# Redesigning a nanobody against the UPF0235 protein BHW56_01470

The target, UPF0235 protein BHW56_01470 from Alphaproteobacteria: MFYDTVAEGYVLRIRVTPNASKCGVSGTFSDSIGAVFLKISLISVPEKGKANQELIKYLAKTLHENKGSFSLLSGETDRCKKIFLQTAHSPETEEKLRQMEKMS

The starting binder, a nanobody: QVQLVESGGGLVQAGGSLRLSCAASGSGISVGVMGWYRQAPGKQREVVATSNTNGNTNYADSVKGRFTISRDNDKNTVDLQMNNLKPEDTADYYCRAFIDIPGRRAPWYWGQGTQVTVSS

Structure prediction before any mutation:
Amino acid sequence: MFYDTVAEGYVLRIRVTPNASKCGVSGTFSDSIGAVFLKISLISVPEKGKANQELIKYLAKTLHENKGSFSLLSGETDRCKKIFLQTAHSPETEEKLRQMEKMS
Amino acid sequence: QVQLVESGGGLVQAGGSLRLSCAASGSGISVGVMGWYRQAPGKQREVVATSNTNGNTNYADSVKGRFTISRDNDKNTVDLQMNNLKPEDTADYYCRAFIDIPGRRAPWYWGQGTQVTVSS
Repeated sequence: MFYDTVAEGYVLRIRVTPNASKCGVSGTFSDSIGAVFLKISLISVPEKGKANQELIKYLAKTLHENKGSFSLLSGETDRCKKIFLQTAHSPETEEKLRQMEKMS
Repeated sequence: QVQLVESGGGLVQAGGSLRLSCAASGSGISVGVMGWYRQAPGKQREVVATSNTNGNTNYADSVKGRFTISRDNDKNTVDLQMNNLKPEDTADYYCRAFIDIPGRRAPWYWGQGTQVTVSS
């Protein structure tokens, strides 16, 4: 799974592809140690901050969460990013996360 | 080893100002949300202000317009500028941070606290 449940929220592993023709989930990626990332294509150019802002906007809309609930933990300039979503645990949010993993 | 170290507390007259500072230290850490919480005697600990890595901030209603949170992502520090202090701001103030450490499952950390006393 591309997410882990932690106290007060979820940690998401995302791999971004900038300069895409459309924004959205484009599959999954596993790294060399077996960590699973959700692949997300972004329209923005790979300039600092633009892709990260588009990513958070997309996640907030898709998960029905406020943009302010998301924090970039690592990967400011990398394609592979960790993001903390600070929200109450709920079966509804976890179902949305699982459905994202099946989108392609 | 991970530490949150607070500083800047003390005794101040009403209407005065204090600046609290908190530094997160440790090897190989990624620091997410940082914030300030406070606990007055006999009360539950409450959020005062938070700052995420994206520049988003939140404040308790009781401190809006008087307190300003700021962070330095390079130094992993968060400061709280407290202006126009009131006796009701008297409390122990605690730094709290989300710290991602590979292999750790409890990502939330607290500082030791710093006392703020506002005299009338």

Residues are numbered sequentially along each chain, not by an antibody scheme. All structures and outcomes here are computed, with each effect judged by comparing predicted interfaces and none measured.

The site lies mostly on the target's strands. It offers hydrophobic side chains (Val6, Leu73, Phe84), exposed backbone (Ala7, Gly68, Phe70, Leu72) and charges (Glu8, Lys82).

In the starting model, the binder's CDR2 residues Asn52, Thr53 and Asn54 hydrogen-bond to the target backbone between Gly68 and Leu72. Val33 in CDR1 and Phe98, Pro107 and Trp108 in CDR3 cover the hydrophobic surface, and Trp108 also bonds to the backbone of the target's Ala7. Arg96 and Asp100 in CDR3 form salt bridges with the target's Glu8 and Lys82, respectively.

## N54H/F98Y/P107L

According to the prediction, the N54H/F98Y/P107L mutant binds far worse than the starting design. In CDR2, Asn54 bonds to the backbone of the target's Phe70 and Leu72. In CDR3, Phe98 lies against the target's Val6, Leu73 and Phe84, and Pro107 against Val6.

The mutant cannot be placed reliably, so its contacts are unknown. Histidine may disturb the hydrogen bonds, tyrosine may bury a hydroxyl, and leucine may reshape the loop, but the effects cannot be separated.

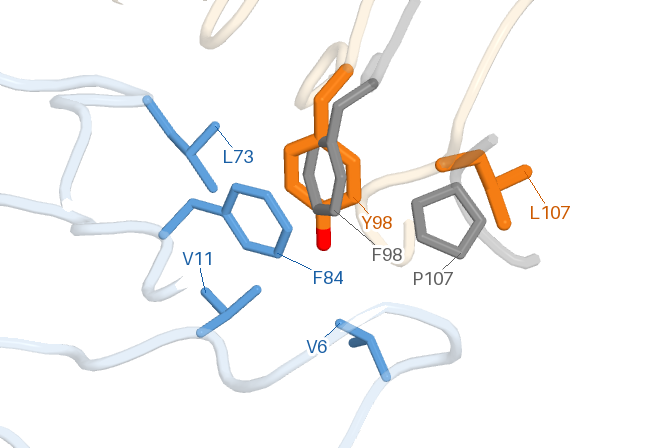
Close-up of F98Y and P107L with the target's Val6, Val11, Leu73 and Phe84, showing old side chains in gray, new ones in orange and target residues in blue. In every panel, a dashed line is a polar contact in that particular model; the text follows the consensus of the predictions, so the two can differ.

## F98M

F98M presumably makes the binder far superior to the starting design. Methionine at this CDR3 position keeps the contacts with the target's Leu73 and Phe84 and gives up Val6. Meanwhile, the binder's Ser30 gains contact with the target's Ser74, and the binder's Asp100 now meets Leu73 and hydrogen-bonds to Ser74.

A flexible chain in place of a rigid ring may let the neighboring residues settle closer. Notice that the new contacts appear away from the changed residue. This mutant becomes the best design so far.

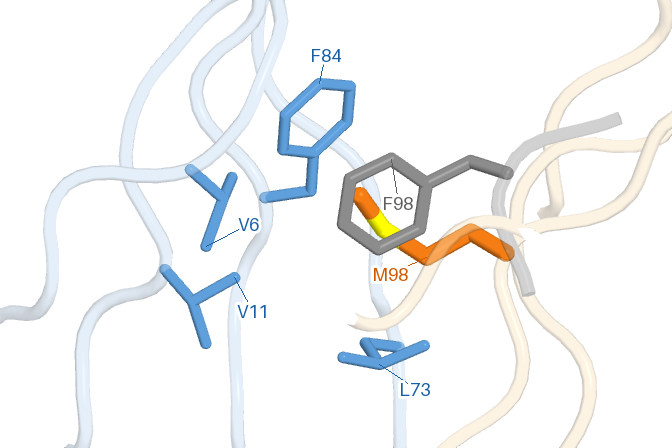
Close-up of F98M with the target's Val6, Val11, Leu73 and Phe84.

## N52D/M98L/R105P

With N52D/M98L/R105P, predicted affinity improves over the best design so far. In CDR2, Asp52 rests against the target's Ser71, as Asn52 does in the F98M design. In CDR3, Leu98 keeps methionine's contacts with the target's Leu73 and Phe84. Arg105 bonds to the backbone of the target's Thr5, whereas Pro105 only grazes Asp4.

The contacts do not explain the gain. Leucine and proline are less flexible than the residues they replace and might cost less to hold in place, but no single change can take the credit. All three are carried forward.

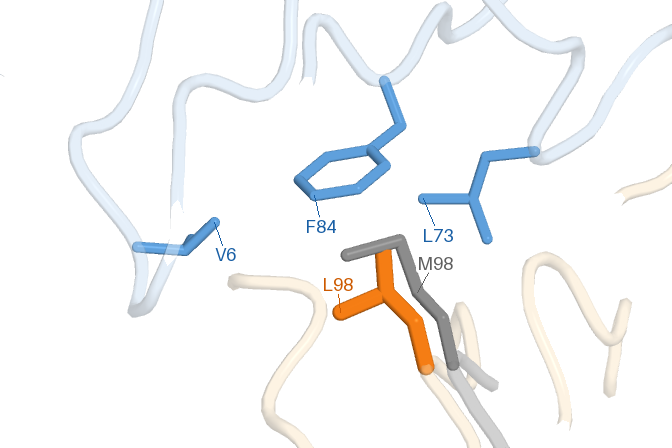
Close-up of M98L with the target's Val6, Leu73 and Phe84.

## D52E/T53L/G103K

D52E/T53L/G103K produces much looser predicted binding than the best design so far. In CDR2, Asp52 touches the target's Ser71 and Thr53 bonds to the backbone of Leu72, while Gly103 in CDR3 just brushes the target's Ile33.

No dependable bound structure emerges for the mutant. Every replacement is larger, and leucine lacks threonine's hydroxyl, so crowding or a lost hydrogen bond could be responsible.

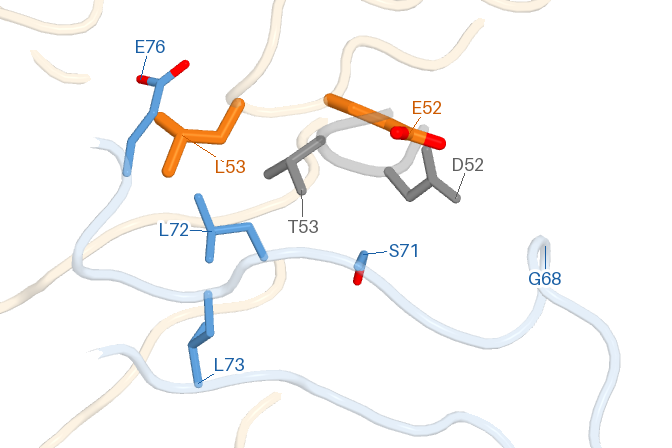
Close-up of T53L and D52E with the target's Gly68, Ser71, Leu72, Leu73 and Glu76.

## M34A

M34A is a predicted loss for binding. Neither methionine nor alanine at this CDR1 position makes lasting contact with the target. Yet CDR2 responds: Thr53 gains a contact with the target's Leu72, and Asp52 loses its contact with Ser71.

This methionine usually points into a nanobody's core, so shortening it may weaken the support beneath the loops. Met34 stays.

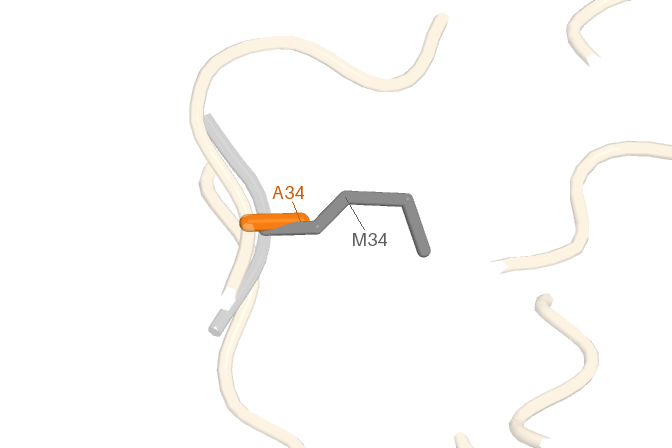
Close-up of M34A, with no target residue near enough to be drawn.

## W108F

The computed result for W108F is a large setback. Phenylalanine at this CDR3 position still lies against the target's Ala7 and Phe84, but tryptophan's hydrogen bond to the Ala7 backbone disappears.

Tryptophan has a ring NH that can donate such a bond, and phenylalanine has none. The missing bond is the likeliest cause, though the smaller ring may also contribute.

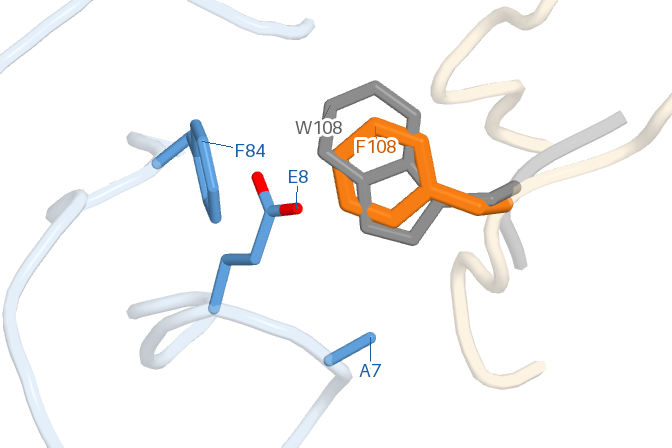
Close-up of W108F with the target's Ala7, Glu8 and Phe84.

## D100E

The D100E mutant is predicted to bind far worse than the best design so far. Asp100 in CDR3 nestles against the target's Leu73, hydrogen-bonds to Ser74 and forms a salt bridge with Lys82. With glutamate, the binder's placement becomes uncertain.

The charge is unchanged, which points to geometry. An extra methylene probably carries the carboxylate beyond the spot where it can serve both polar partners.

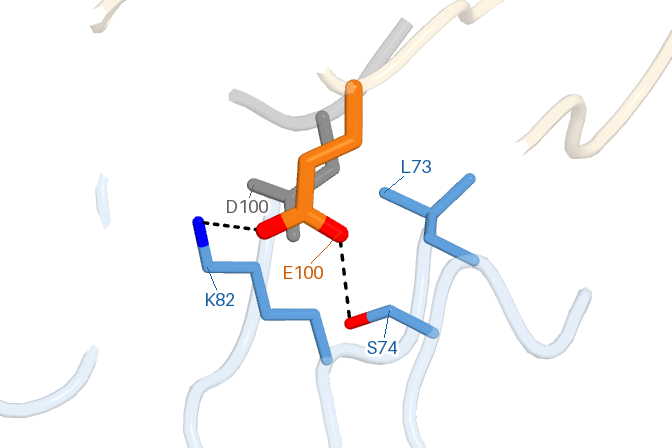
Close-up of D100E with the target's Leu73, Ser74 and Lys82.

## I101Y

I101Y presumably leaves the binder far inferior to the best design so far. Ile101 in CDR3 only skims the target's Lys82, and tyrosine makes no persistent contact.

So small a difference in contacts does not explain so large a loss. One possibility is that the branched isoleucine helps shape the loop that presents the neighboring Asp100.

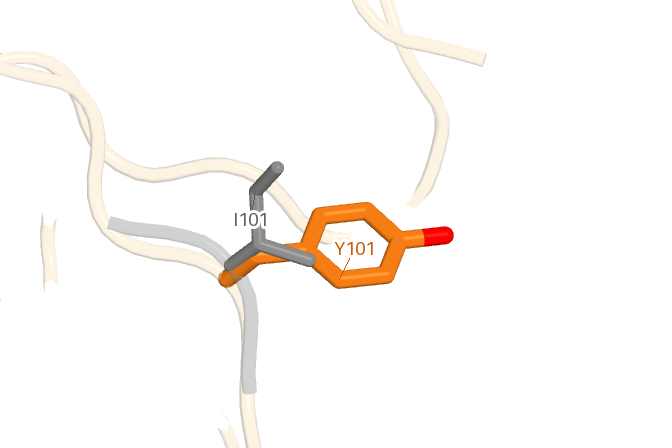
Close-up of I101Y, with no target residue near enough to be drawn.

## L98Y

With L98Y, predicted affinity falls far below that of the best design so far. Leu98 in CDR3 sits against the target's Leu73 and Phe84, while the tyrosine mutant yields no trustworthy complex.

Tyrosine is now tested here alone, and it brings both a rigid ring and a polar hydroxyl to a hydrophobic patch. Since phenylalanine also fares worse than methionine, this spot seems to prefer a nonaromatic, nonpolar side chain.

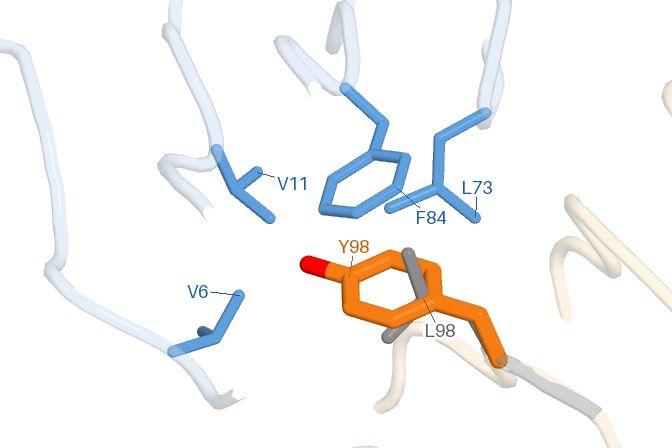
Close-up of L98Y, with the mutant laid onto the earlier design's pose and the target's Val6, Val11, Leu73 and Phe84 drawn.

## V31L/V33I/I99T

V31L/V33I/I99T gives much looser modelled binding than the best design so far. The binder's Val33 in CDR1 touches the target's Phe84, while Val31 in CDR1 and Ile99 in CDR3 lie at the fringe of the target's Leu73.

The mutant's position on the target is unresolved. Enlarging both valines may crowd the hydrophobic patch, or the more polar threonine may unsettle CDR3. Any of these modest changes could be at fault.

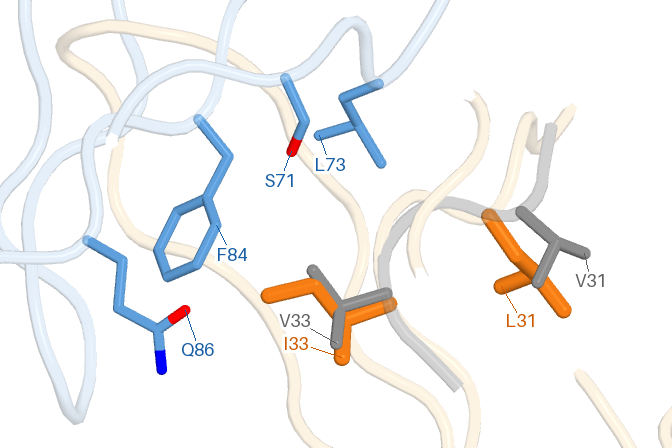
Close-up of V33I and V31L, with the mutant laid onto the earlier design's pose and the target's Ser71, Leu73, Phe84 and Gln86 drawn.

## G103A

G103A is expected to be a loss for binding. Gly103 in CDR3 makes glancing contact with the target's Ile33, and alanine has no consistent contact.

That says little about the cause. Glycine can adopt backbone angles that strain other residues, and this part of the loop may need that freedom.

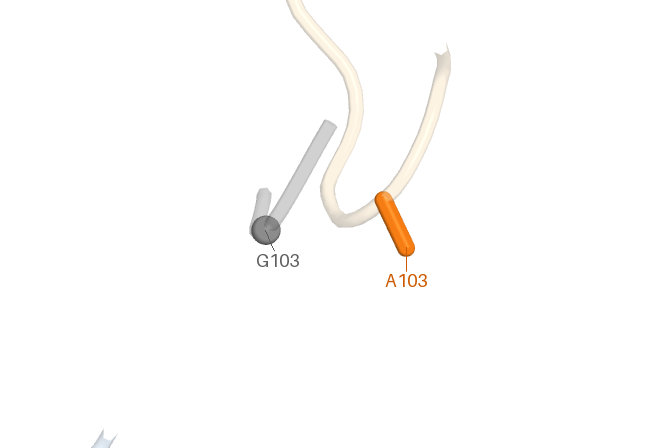
Close-up of G103A, with the old binder laid onto the new pose and no target residue near enough to be drawn.

## D52W/R96H/I101W

For D52W/R96H/I101W, the prediction is a major setback. Asp52 in CDR2 touches the target's Ser71. In CDR3, Arg96 pairs with the target's Glu8 and Ile101 lightly meets Lys82.

The mutant has no credible binding orientation. Histidine is shorter than arginine and mostly uncharged, so it would struggle to keep the salt bridge, and both tryptophans add considerable bulk. Their separate costs are unknown.

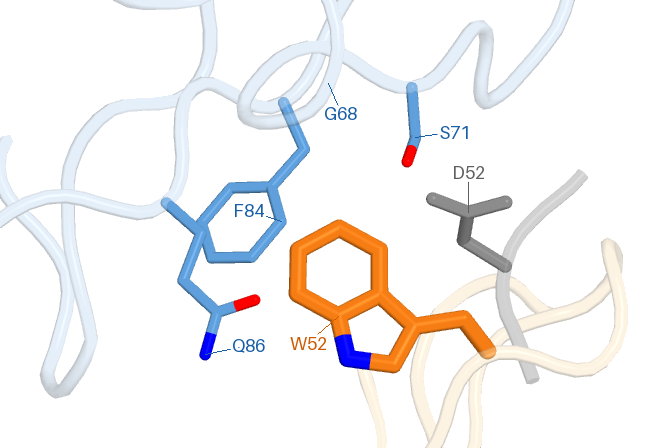
Close-up of D52W with the target's Gly68, Ser71, Phe84 and Gln86.

## D100L

According to the prediction, the D100L mutant binds far more weakly than the best design so far. Leucine resembles this CDR3 aspartate in shape, but its side chain can neither hydrogen-bond to the target's Ser74 nor pair with Lys82. The model finds no convincing way to seat the mutant.

Glutamate keeps the charge and leucine roughly keeps the shape, yet both fare badly. The position appears to need charge and short reach together.

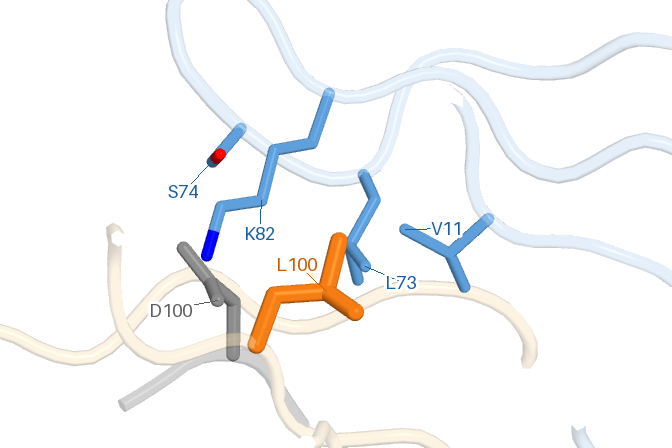
Close-up of D100L, with the mutant laid onto the earlier design's pose and the target's Val11, Leu73, Ser74 and Lys82 drawn.

## P107G

P107G presumably makes the binder superior to the best design so far. Pro107 in CDR3 touches the target's Val6 in the starting model but has no stable contact by this stage, and neither does glycine.

The contacts therefore offer no explanation. Removing proline's backbone constraint may help the adjacent Trp108 or the rest of the loop settle. The change is carried forward.

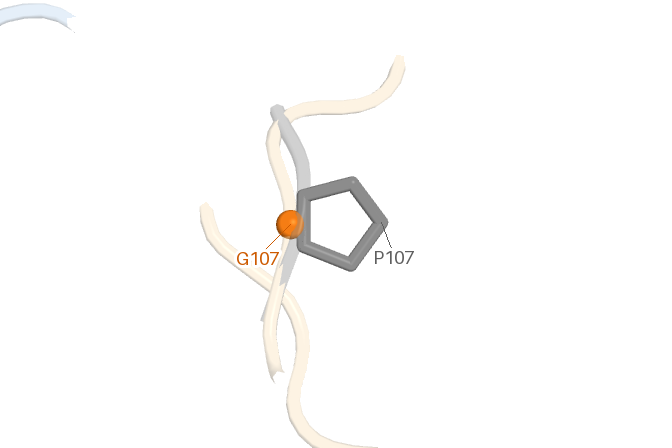
Close-up of P107G, with no target residue near enough to be drawn.

## S30T

With S30T, predicted affinity is diminished relative to the best design so far, which now includes Gly107. Serine and threonine at this CDR1 position both touch the target's Ser74.

The contact survives, so the reason is unclear. Threonine's extra methyl may fit awkwardly near Ser74, which also engages the binder's Asp100.

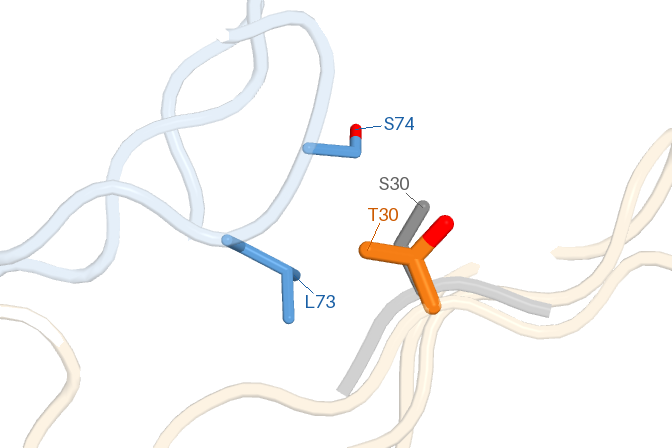
Close-up of S30T with the target's Leu73 and Ser74.

## D52L

D52L produces looser predicted binding than the best design so far. Leucine at this CDR2 position keeps aspartate's contact with the target's Ser71 and also reaches Gln86. The binder's Tyr37 gains a hydrogen bond to the target's Glu8, and its Asn54 and Asn56 gain bonds to the Gly68 backbone. However, the binder's Trp108 loses contact with the target's Phe84.

The binder seems to shift, trading valuable aromatic packing for polar contacts that do not repay the loss. Added contacts need not mean a better design.

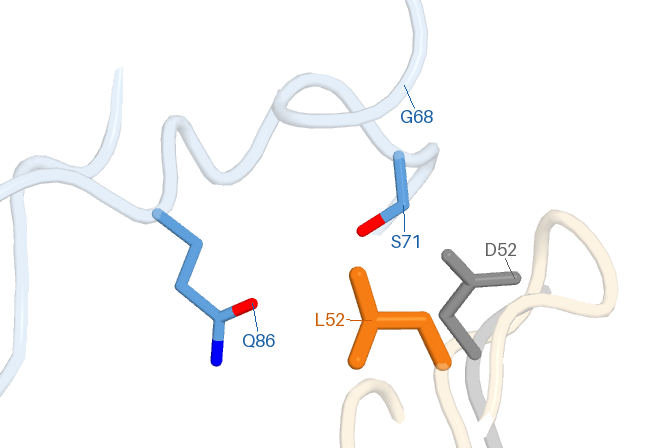
Close-up of D52L with the target's Gly68, Ser71 and Gln86.

## The best design overall

The best design carries N52D/F98L/R105P/P107G. Its interface is modelled with confidence, and it is predicted to bind far better than the starting design.

Its sequence: QVQLVESGGGLVQAGGSLRLSCAASGSGISVGVMGWYRQAPGKQREVVATSDTNGNTNYADSVKGRFTISRDNDKNTVDLQMNNLKPEDTADYYCRALIDIPGRPAGWYWGQGTQVTVSS

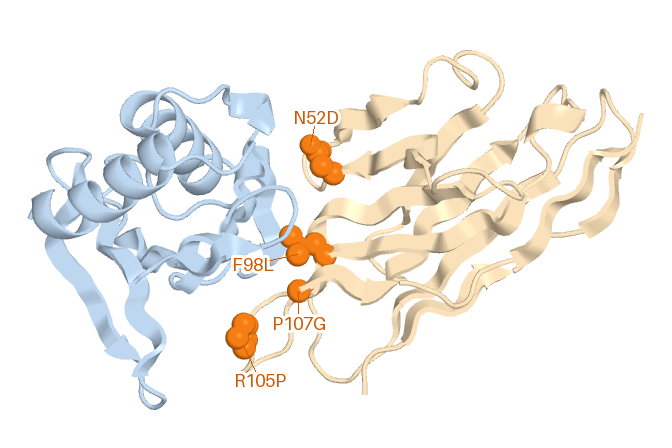
The whole final complex, with the target in pale blue, the binder in pale orange and the side chains that differ from the start as orange spheres.

## What this target wants from a binder

The predictions favor a nonaromatic hydrophobic residue, leucine or methionine, at binder position 98 against the target's Leu73 and Phe84. They favor aspartate at 100 to engage Ser74 and Lys82, and tryptophan at 108 to cover Phe84 while bonding to the Ala7 backbone.

Small polar residues appear to suit the target's Phe70 to Ser74 stretch: the binder's Asp52 against Ser71, Thr53 and Asn54 bonding to the backbone, and Ser30 beside Ser74. The binder's Arg96 pairs with Glu8, its Val33 meets Phe84 and its Ala106 meets Val11, though none of these three is tested alone.

Away from the main contacts, the predictions favor Met34, Ile101 and glycines at 103 and 107 in the binder, probably for the loop shapes they allow. They argue against aromatic rings at 98 and 101, a longer or uncharged residue at 100, a ring without a hydrogen-bond donor at 108, leucine at 52 and extra bulk at 30.